Antibody Fv variants against arsenate reductase

The surface of arsenate reductase covered by this antibody Fv comprised the face of a helix near the N-terminus, parts of the neighbouring strands, and several surrounding loops.

Target sequence: MTVTIYHNPACGTSRTVLGMIQDAGITPEIVLYLKTPPSREKLEELVKQTGLTPRGLLRQKGALYEELGLANEDISDEAILDAMAAHPELINRPIVVTPLGACLCRPKELVLEILPKP

Starting Fv sequences: VH: EVQLVQSGAEVKKPGASVKVSCKASGYKFNNDMIHWVRQAPGQGLEWIGGILAMFDETKYRQKFQGRVTMTADTSTSTVYMELSSLRSEDTAVYYCARLGEYIVGGGKLTHLDVWGQGTLVTVSS VL: DVQVTQSPSSLSASVGDRVTITCRSSQSLLDSDGINELSWYLHKPGKAPQLLIYEASNRASGVPDRFSGSGSGTDFTLTISSLQPEDFATYYCMQDYDDLYTFGQGTKVEIK

Predicted starting complex, target first:
């Protein structure tokens, strides 16, 4: 079973979800998205796959989020995608993709919906 | 048994560097972050930074940026913290600590559950 | 940087007393998952710190029932319901905000 996790090791939720995948007996492909950022096209795919909006995939806190004024609700989806593509620290995490679906796993239990049932 | 074992005490002069090791055993090292915390005499605990060994990812408190380097040797399950340009106020006990073990149905991995025994670093003329 | 302040900085109490220690953050520690990113530690001279409470209210494995944590957002409390001789120590809260970790200044609990 092919499982991909977009992972930030400094993030508690991201580490917990990785552990849940491994506990299910799965060795995921780990993408350190801060080191190997997804393309703008990949971000568009992730938005579609998760069923979220670009703002739904956006990490809505932190120094850069505030500096760029991203709380402004008038900012277009395209501008949010551009911001995440330019600044991968703005991508919320973890994002998990399996053959069963894709999920921004916040809360962590959402990953269980896209992993095989025991 | 999960353990973090640190290198021994160091005495240094101002301006020198110190490198403290932290060897992990009893668990799967490659998924954890190891953090470094110090306590100067009469002071509280101070977080310095952390490293995820398998991915060579570090994050440092801004105060230490430029003076601290954390590295890892995954083949020996050992992390290192090097602090340069030492000053007398760097005299402290330095601890390494693991950021939480995953537990099925448990909480998030955002707490320091296993600690090393501490390494006293003394900086004196 | 997000700051966290403990109160009091020290206290004296007798065995059997109820002790409360507070921790206040300059920013909310409640994340988008509904989890408070705050933990409590005990530290005795000559020993490594010991985790007591994580996620504001969960006791770590092996921690006695007399320790409890409460609070949400910016205000948190550690309670020792009946102080024992082994509980005199310095207590710290630690917060995680924006992937940076900060300890409170500590609360020294002394036997009266």
């Amino acid at each position: 079973m092919t499982v991909t996790i977009y992972h930030n090791p400094a993030c508690g939720t991201s580490r917990t979800v990785l552990g849940m995948i491994q506990d299910a007996g799965i060795t995921p492909e780990i993408v350190l998205y801060l080191k190997t950022p997804p393309s703008r096209e990949k971000l568009e795919e992730l938005v579609k796959q998760t069923g979220l909006t670009p703002r739904g995939l956006l990490r809505q806190k932190g120094a850069l989020y505030e500096e760029l004024g991203l709380a402004n609700e008038d900012i277009s989806d395209e501008a949010i995608l551009d911001a995440m593509a330019a600044h991968p620290e703005l991508i919320n995490r973890p994002i998990v993709v399996t053959p069963l679906g894709a999920c921004l796993c916040r809360p962590k239990e959402l990953v269980l919906e896209i992993l095989p049932k025991p | 048994e999960v353990q973090l074992v640190q290198s021994g005490a160091e005495v240094k002069k101002p301006g020198a560097s110190v490198k403290v090791s932290c060897k992990a055993s009893g668990y799967k090292f490659n998924n954890d972050m190891i953090h470094w915390v110090r306590q100067a005499p009469g002071q509280g605990l101070e977080w310095i930074g952390g490293i995820l060994a398998m991915f060579d990812e570090t994050k440092y408190r801004q105060k230490f940026q430029g003076r601290v380097t954390m590295t890892a040797d995954t083949s020996t399950s050992t992390v290192y913290m090097e602090l340069s340009s030492l000053r007398s106020e760097d005299t402290a006990v330095y601890y390494c600590a693991r950021l939480g073990e995953y537990i099925v149905g448990g909480g998030k991995l955002t707490h320091l559950d296993v600690w090393g025994q501490g390494t006293l670093v003394t900086v004196s003329s | 940087d997000v700051q966290v302040t403990q109160s009091p900085s020290s206290l004296s109490a007798s065995v059997g007393d109820r002790v409360t220690i507070t921790c206040r953050s300059s920013q909310s520690l409640l994340d988008s998952d509904g989890i408070n990113e705050l933990s409590w530690y005990l530290h005795k001279p000559g020993k490594a710190p010991q985790l007591l409470i994580y996620e504001a209210s969960n006791r770590a494995s092996g921690v006695p029932d007399r320790f409890s944590g409460s609070g949400s957002g910016t205000d948190f409390t550690l309670t020792i319901s009946s102080l024992q001789p082994e509980d005199f120590a310095t207590y710290y809260c630690m917060q995680d905000y924006d992937d940076l970790y900060t300890f409170g200044q500590g609360t020294k609990v002394e036997i009266k």

Residues were numbered sequentially along each chain, not by an antibody convention. All structures were computed, and every outcome came from comparing predicted interfaces, with nothing measured.

Candidate 1 carried light-chain p.Tyr101Met in CDR-L3. The starting design could not be placed reliably on the target, so the tyrosine had no assignable partners. This variant was predicted to bind more weakly and was dropped. Its placement was also uncertain, leaving no contacts to explain the result.

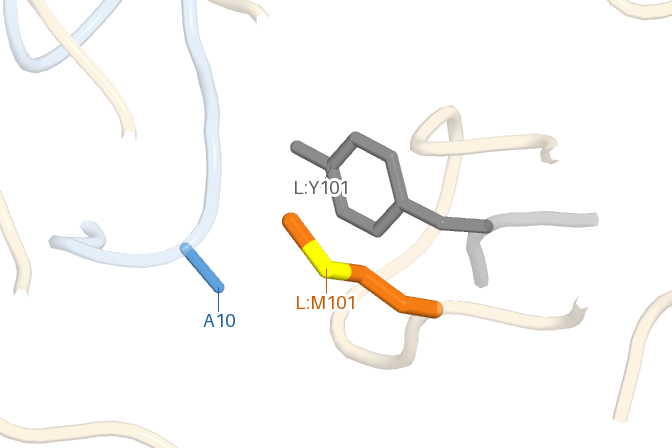
Light-chain p.Tyr101Met is shown near target Ala10, with the old side chain gray, the new one orange and the target blue. Here and below, any dashes link polar atoms that lie close in one sampled model; some don't hold up in repeat predictions, and the text doesn't count them.

Candidate 2 combined heavy-chain p.Val104Tyr in CDR-H3 with light-chain p.Asp99Trp in CDR-L3, again at positions without known partners. Predicted binding was weaker, and the starting design was retained. The two bulky aromatics produced no dependable binding mode from which to infer a cause.

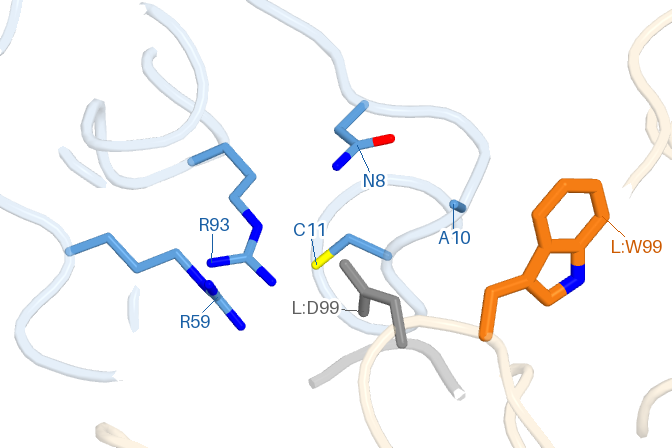
Light-chain p.Asp99Trp is shown with target Asn8, Ala10, Arg59 and Arg93.

Candidate 3 introduced heavy-chain p.Gly105Lys in CDR-H3 and light-chain p.Asp99Glu, where the original contacts were likewise undefined. It was predicted to bind far more tightly and became the best design so far. In the now well-defined complex, light-chain Glu99 rested against target Ala10 and formed a salt bridge with target Arg93, while heavy-chain Lys105 only grazed target Asp23. Glutamate's extra methylene may have brought its charge within reach of the arginine, although neither swap was tested alone.

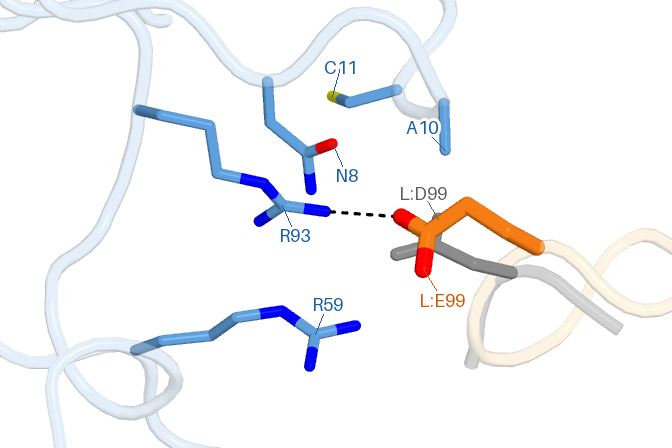
Light-chain p.Asp99Glu is shown with target Asn8, Ala10, Arg59 and Arg93.

In candidate 4, heavy-chain p.Phe55Glu replaced a CDR-H2 ring that lay against target His7, Pro9 and Leu32. The variant was predicted to bind far more weakly than candidate 3 and was discarded. It no longer had a reliable placement, probably because a carboxylate, which is costly to remove from water, made a poor substitute for a ring on this largely nonpolar patch.

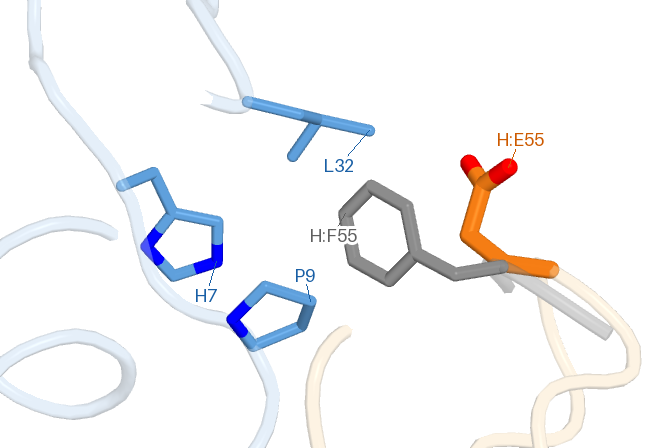
Heavy-chain p.Phe55Glu is overlaid on the earlier design's pose beside target His7, Pro9 and Leu32.

Candidate 5 paired heavy-chain p.Asp32Gly in CDR-H1 with heavy-chain p.Lys105Arg. The old residues had made only marginal contact with target Arg15 and Asp23, respectively. Much weaker binding was predicted, and neither swap was kept. The complex became uncertain, which such slight contacts did not explain, though glycine may have loosened CDR-H1.

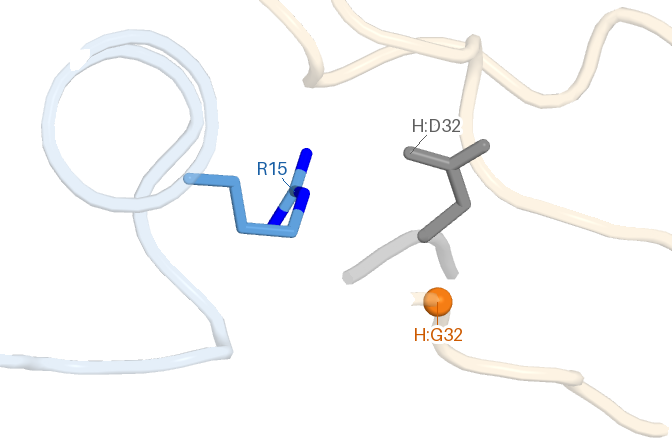
Heavy-chain p.Asp32Gly is shown beside target Arg15.

Candidate 6 carried light-chain p.Ser28Tyr, p.Asp33Trp and p.Glu99Trp. In CDR-L1, Ser28 had brushed target Lys61, while Asp33 had lain against target Arg106 and Pro107, pairing with the arginine's charge. Light-chain Glu99 had engaged target Ala10 and Arg93. This combination was predicted to bind far more weakly, so candidate 3 stood. No trustworthy placement remained. Exchanging salt-bridging acids for bulky neutral rings was a plausible cause, but the three effects could not be separated.

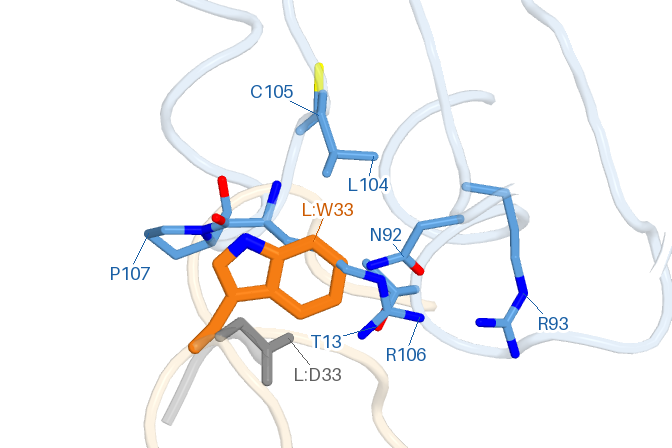
Light-chain p.Asp33Trp is overlaid on the earlier design's pose near target Asn92, Arg93, Arg106 and Pro107.

In candidate 7, light-chain p.Asp31Glu lengthened a CDR-L1 acid that formed salt bridges with target Lys61 and Arg106. The variant was predicted to bind more tightly, making it the best design so far. The bridges persisted, light-chain Ser28 and Leu30 gained backbone hydrogen bonds to target Lys61, and heavy-chain Phe55 reached target Ile30. The longer side chain probably let the loop settle more favorably while preserving its charge pairing.

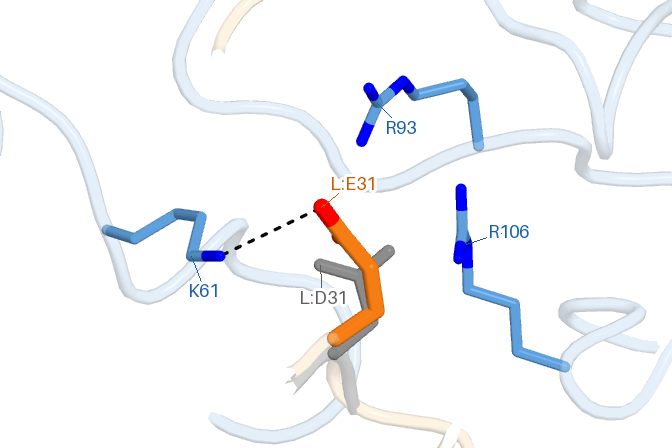
Light-chain p.Asp31Glu is shown among target Lys61, Arg93 and Arg106.

Candidate 8 combined heavy-chain p.Tyr102Phe with light-chain p.Leu30Arg. The CDR-H3 tyrosine had packed against target Thr16 and Lys108, and the CDR-L1 leucine had made a backbone hydrogen bond to target Lys61. Predicted binding was essentially unchanged, and candidate 7 was retained. The new residues preserved these contacts, suggesting that the ring and the backbone mattered more than the hydroxyl and the leucine side chain. Elsewhere, heavy-chain Leu109 reached target Thr16, while light-chain Glu99 lost a hydrogen bond to target Asn8.

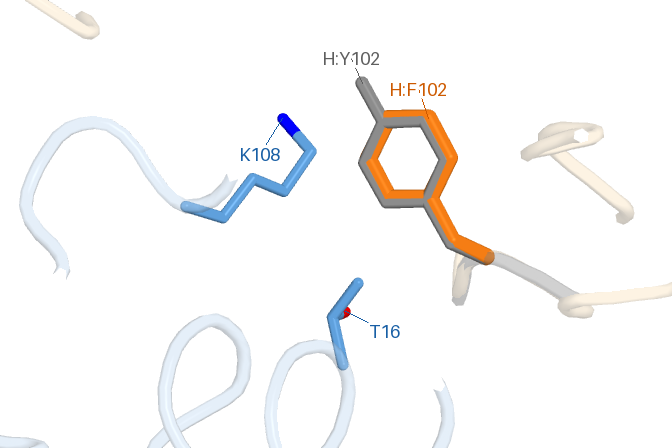
Heavy-chain p.Tyr102Phe is shown with target Thr16 and Lys108.

In candidate 9, light-chain p.Tyr97Asp removed a CDR-L3 ring that leaned on target Lys61. It was predicted to bind about as tightly as candidate 7 and was not adopted. The aspartate found no lasting partner, and light-chain Glu99 let go of target Asn8, Ala10 and Arg93. However, light-chain Glu31 gained salt bridges to target Arg59 and Arg93, and light-chain Asp98 hydrogen-bonded to target Asn8. Neighbouring acids thus appeared to compensate for one another.

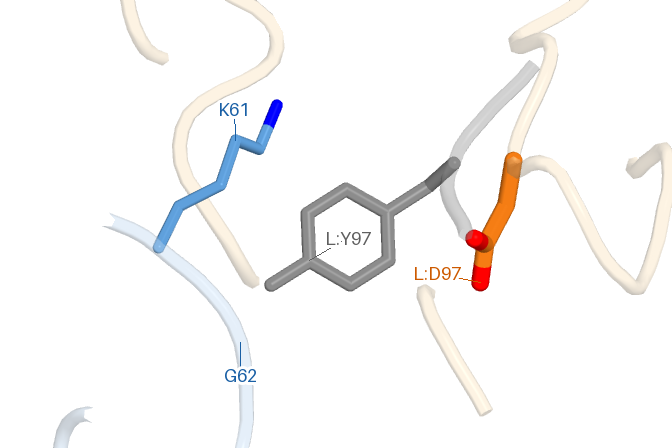
Light-chain p.Tyr97Asp is shown near target Lys61 and Gly62.

Candidate 10 carried heavy-chain p.Leu52Gly, removing a CDR-H2 side chain that covered target Pro9 and Ala10. Predicted binding weakened sharply, and the leucine stayed. Glycine made no stable contact, heavy-chain Asn31 lost target Leu18 and Gln22, and heavy-chain Glu101 lost its salt bridge to target Arg15. Other heavy-chain residues gained packing, apparently too little to compensate. A nonpolar side chain here probably helped seat the heavy chain against the helix.

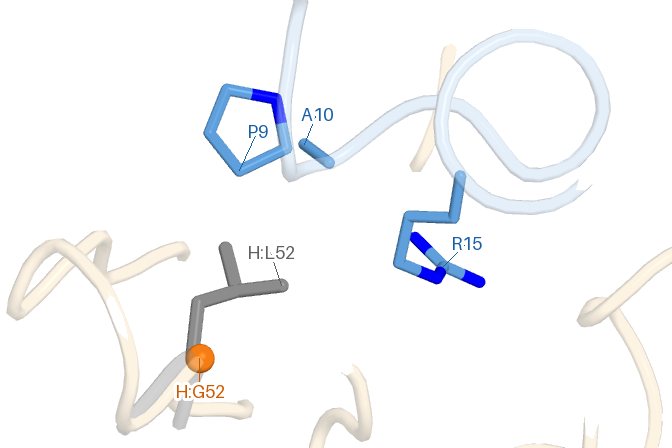
Heavy-chain p.Leu52Gly is shown with target Pro9, Ala10 and Arg15.

Candidate 11 joined heavy-chain p.Met33Pro in CDR-H1 to light-chain p.Tyr97Glu. The methionine had skimmed target Arg15, and the tyrosine had rested on target Lys61. The pair was predicted to bind far more weakly and was set aside. The proline packed against target Arg15, and the new glutamate formed salt bridges with target Arg59 and Lys61. Yet heavy-chain Gly106 and Gly107 lost their backbone hydrogen bonds to target Asp23, and light-chain Glu31 traded target Arg106 for Arg59 and Arg93. Since an acid had been tolerated at light-chain position 97, proline's backbone constraint was the likelier cause, though it was not isolated.

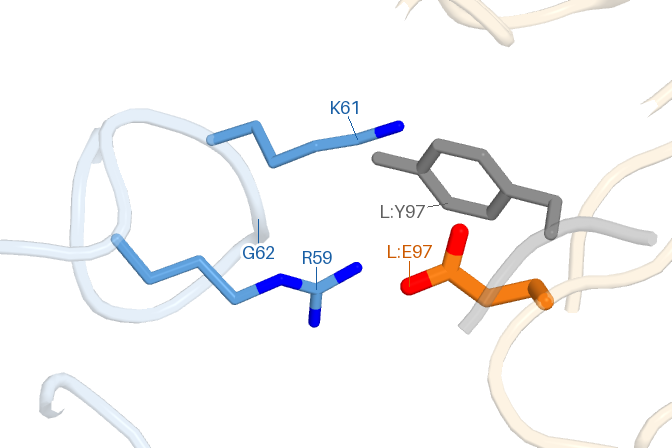
Light-chain p.Tyr97Glu is shown with target Arg59, Lys61 and Gly62.

Candidate 12 carried heavy-chain p.Asn31Val and p.Leu109Ile. The CDR-H1 asparagine had touched target Leu18 and hydrogen-bonded to target Gln22, while the CDR-H3 leucine had lain against target Met20 and Lys108. Binding was predicted to be much weaker than for candidate 7, which remained in place. Both replacements kept the packing, but the hydrogen bond disappeared, as did the salt bridge from light-chain Glu31 to target Arg106. Branching close to the backbone may have shifted either loop, although the contacts did not clearly account for so large a loss.

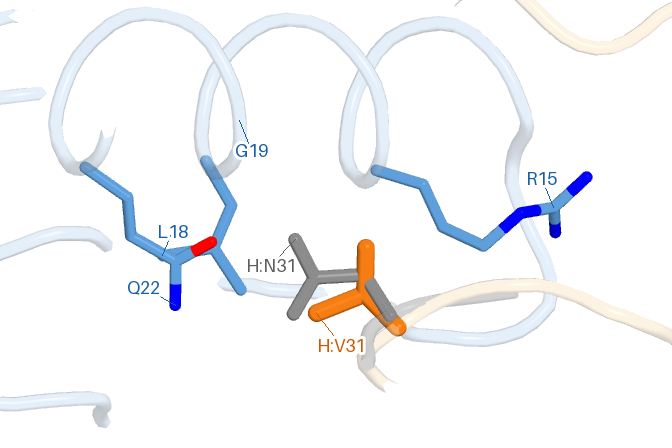
Heavy-chain p.Asn31Val is shown beside target Arg15, Leu18, Gly19 and Gln22.

Candidate 13 introduced light-chain p.Leu29Gln and p.Tyr101Ile. The CDR-L1 leucine had made glancing contact with target Lys61, as had the tyrosine with target Ala10 and Arg15. This variant was predicted to bind far more weakly and was dropped. Glutamine remained peripheral and isoleucine made no consistent contact. Light-chain Glu99 lost its bonds to target Asn8 and Arg93, with light-chain Asp98 taking over the arginine, and heavy-chain Phe55 lost target Ile30. One or both original residues may have supported the loops that did the binding.

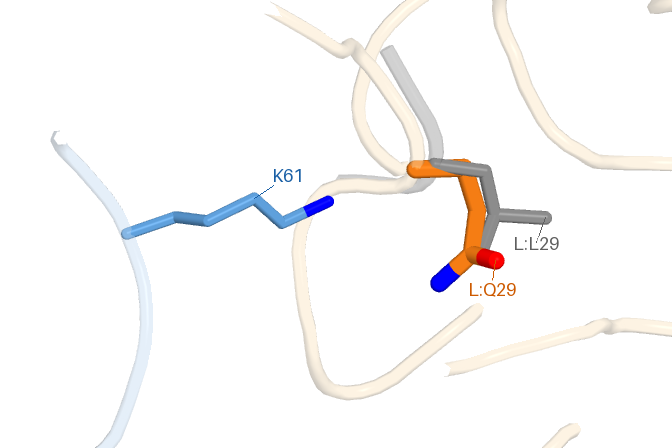
Light-chain p.Leu29Gln is shown near target Lys61.

Candidate 14 combined heavy-chain p.Asn31Thr and p.Leu52Val with light-chain p.Asp98Tyr in CDR-L3. On the target, the asparagine had contacted Leu18 and Gln22, the leucine had covered Pro9 and Ala10, and the aspartate had formed a salt bridge with Arg59. Predicted to bind more tightly than candidate 7, it became the best design so far. The tyrosine lay across target Arg59, Lys61 and Gly62 and hydrogen-bonded to target Glu89, while light-chain Glu99 took over the Arg59 bridge and released target Asn8. The threonine retained only target Leu18, suggesting that the Gln22 bond was dispensable. The valine held target Pro9, now joined by heavy-chain Glu57, and heavy-chain Met33 reached target Ala10. The tyrosine's broad contact plausibly contributed, but no swap could be credited individually.

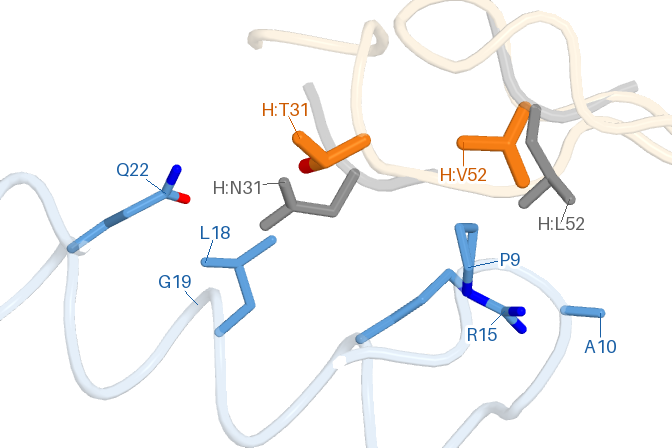
Heavy-chain p.Asn31Thr and p.Leu52Val are shown with target Pro9, Ala10, Leu18 and Gln22.

Candidate 15 carried light-chain p.Asp33Gly and p.Glu37Asp in CDR-L1. The aspartate had packed against target Arg106 and Pro107 with a salt bridge to the former, and the glutamate had just reached target Thr13. Far weaker binding was predicted, and neither swap was adopted. Glycine barely met the former partners, and the shortened acid had no steady contact. Heavy-chain CDR-H3 also lost packing on target Gly19 and its backbone bonds to target Asp23. Loss of the Arg106 bridge was a likely contributor, consistent with candidate 6, though neither variant isolated it.

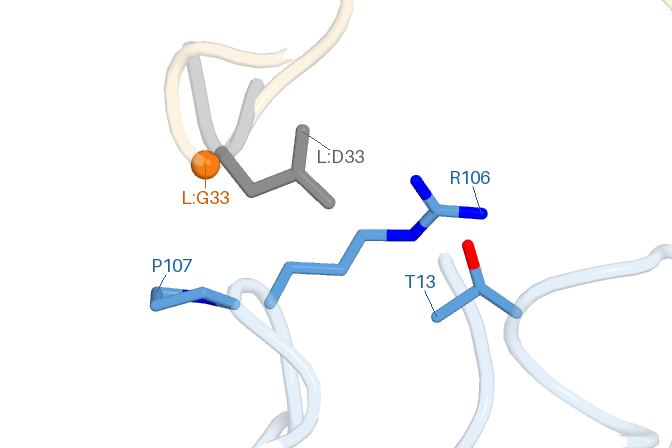
Light-chain p.Asp33Gly is shown with target Thr13, Arg106 and Pro107.

Candidate 14 was the best overall and was predicted to bind far more tightly than the start, with a confidently modelled interface. It carried heavy-chain p.Asn31Thr, p.Leu52Val and p.Gly105Lys, together with light-chain p.Asp31Glu, p.Asp98Tyr and p.Asp99Glu.

Final Fv sequences: VH: EVQLVQSGAEVKKPGASVKVSCKASGYKFNTDMIHWVRQAPGQGLEWIGGIVAMFDETKYRQKFQGRVTMTADTSTSTVYMELSSLRSEDTAVYYCARLGEYIVKGGKLTHLDVWGQGTLVTVSS VL: DVQVTQSPSSLSASVGDRVTITCRSSQSLLESDGINELSWYLHKPGKAPQLLIYEASNRASGVPDRFSGSGSGTDFTLTISSLQPEDFATYYCMQDYYELYTFGQGTKVEIK

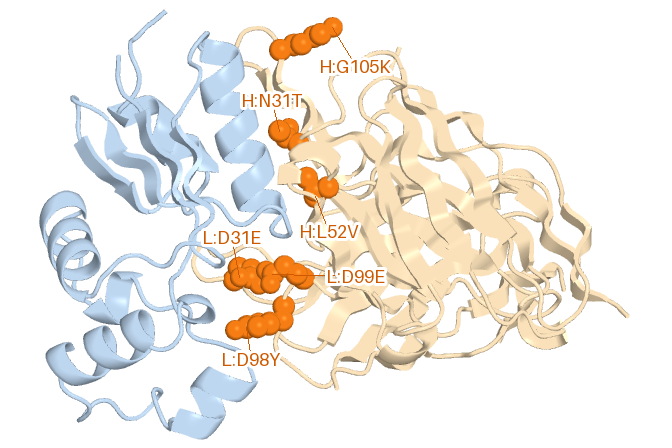
The final complex is shown with the target pale blue, the binder pale orange and the side chains that differ from the start as orange spheres.

Against the target's basic Arg59, Lys61, Arg93 and Arg106, the predictions favored light-chain acids with suitable reach: glutamate at 31 and 99 and aspartate at 33, accompanied by tyrosine at 98. Around target Pro9, they favored heavy-chain nonpolar packing, with an aromatic ring at 55 and an aliphatic side chain at 52. Along the helix, the preferred design used heavy-chain Glu101 to pair with target Arg15, packed with heavy-chain Tyr102, Val104 and Leu109, and presented the backbone of heavy-chain Gly106 and Gly107 to target Asp23.

The predictions disfavored an acid at heavy-chain 55, glycine at heavy-chain 52, replacement of light-chain Tyr101, and combinations that broke a salt bridge to target Arg106 or put glycine or proline into CDR-H1. Even residues with little direct contact warranted care, and new salt bridges did not ensure tighter predicted binding when established contacts were lost.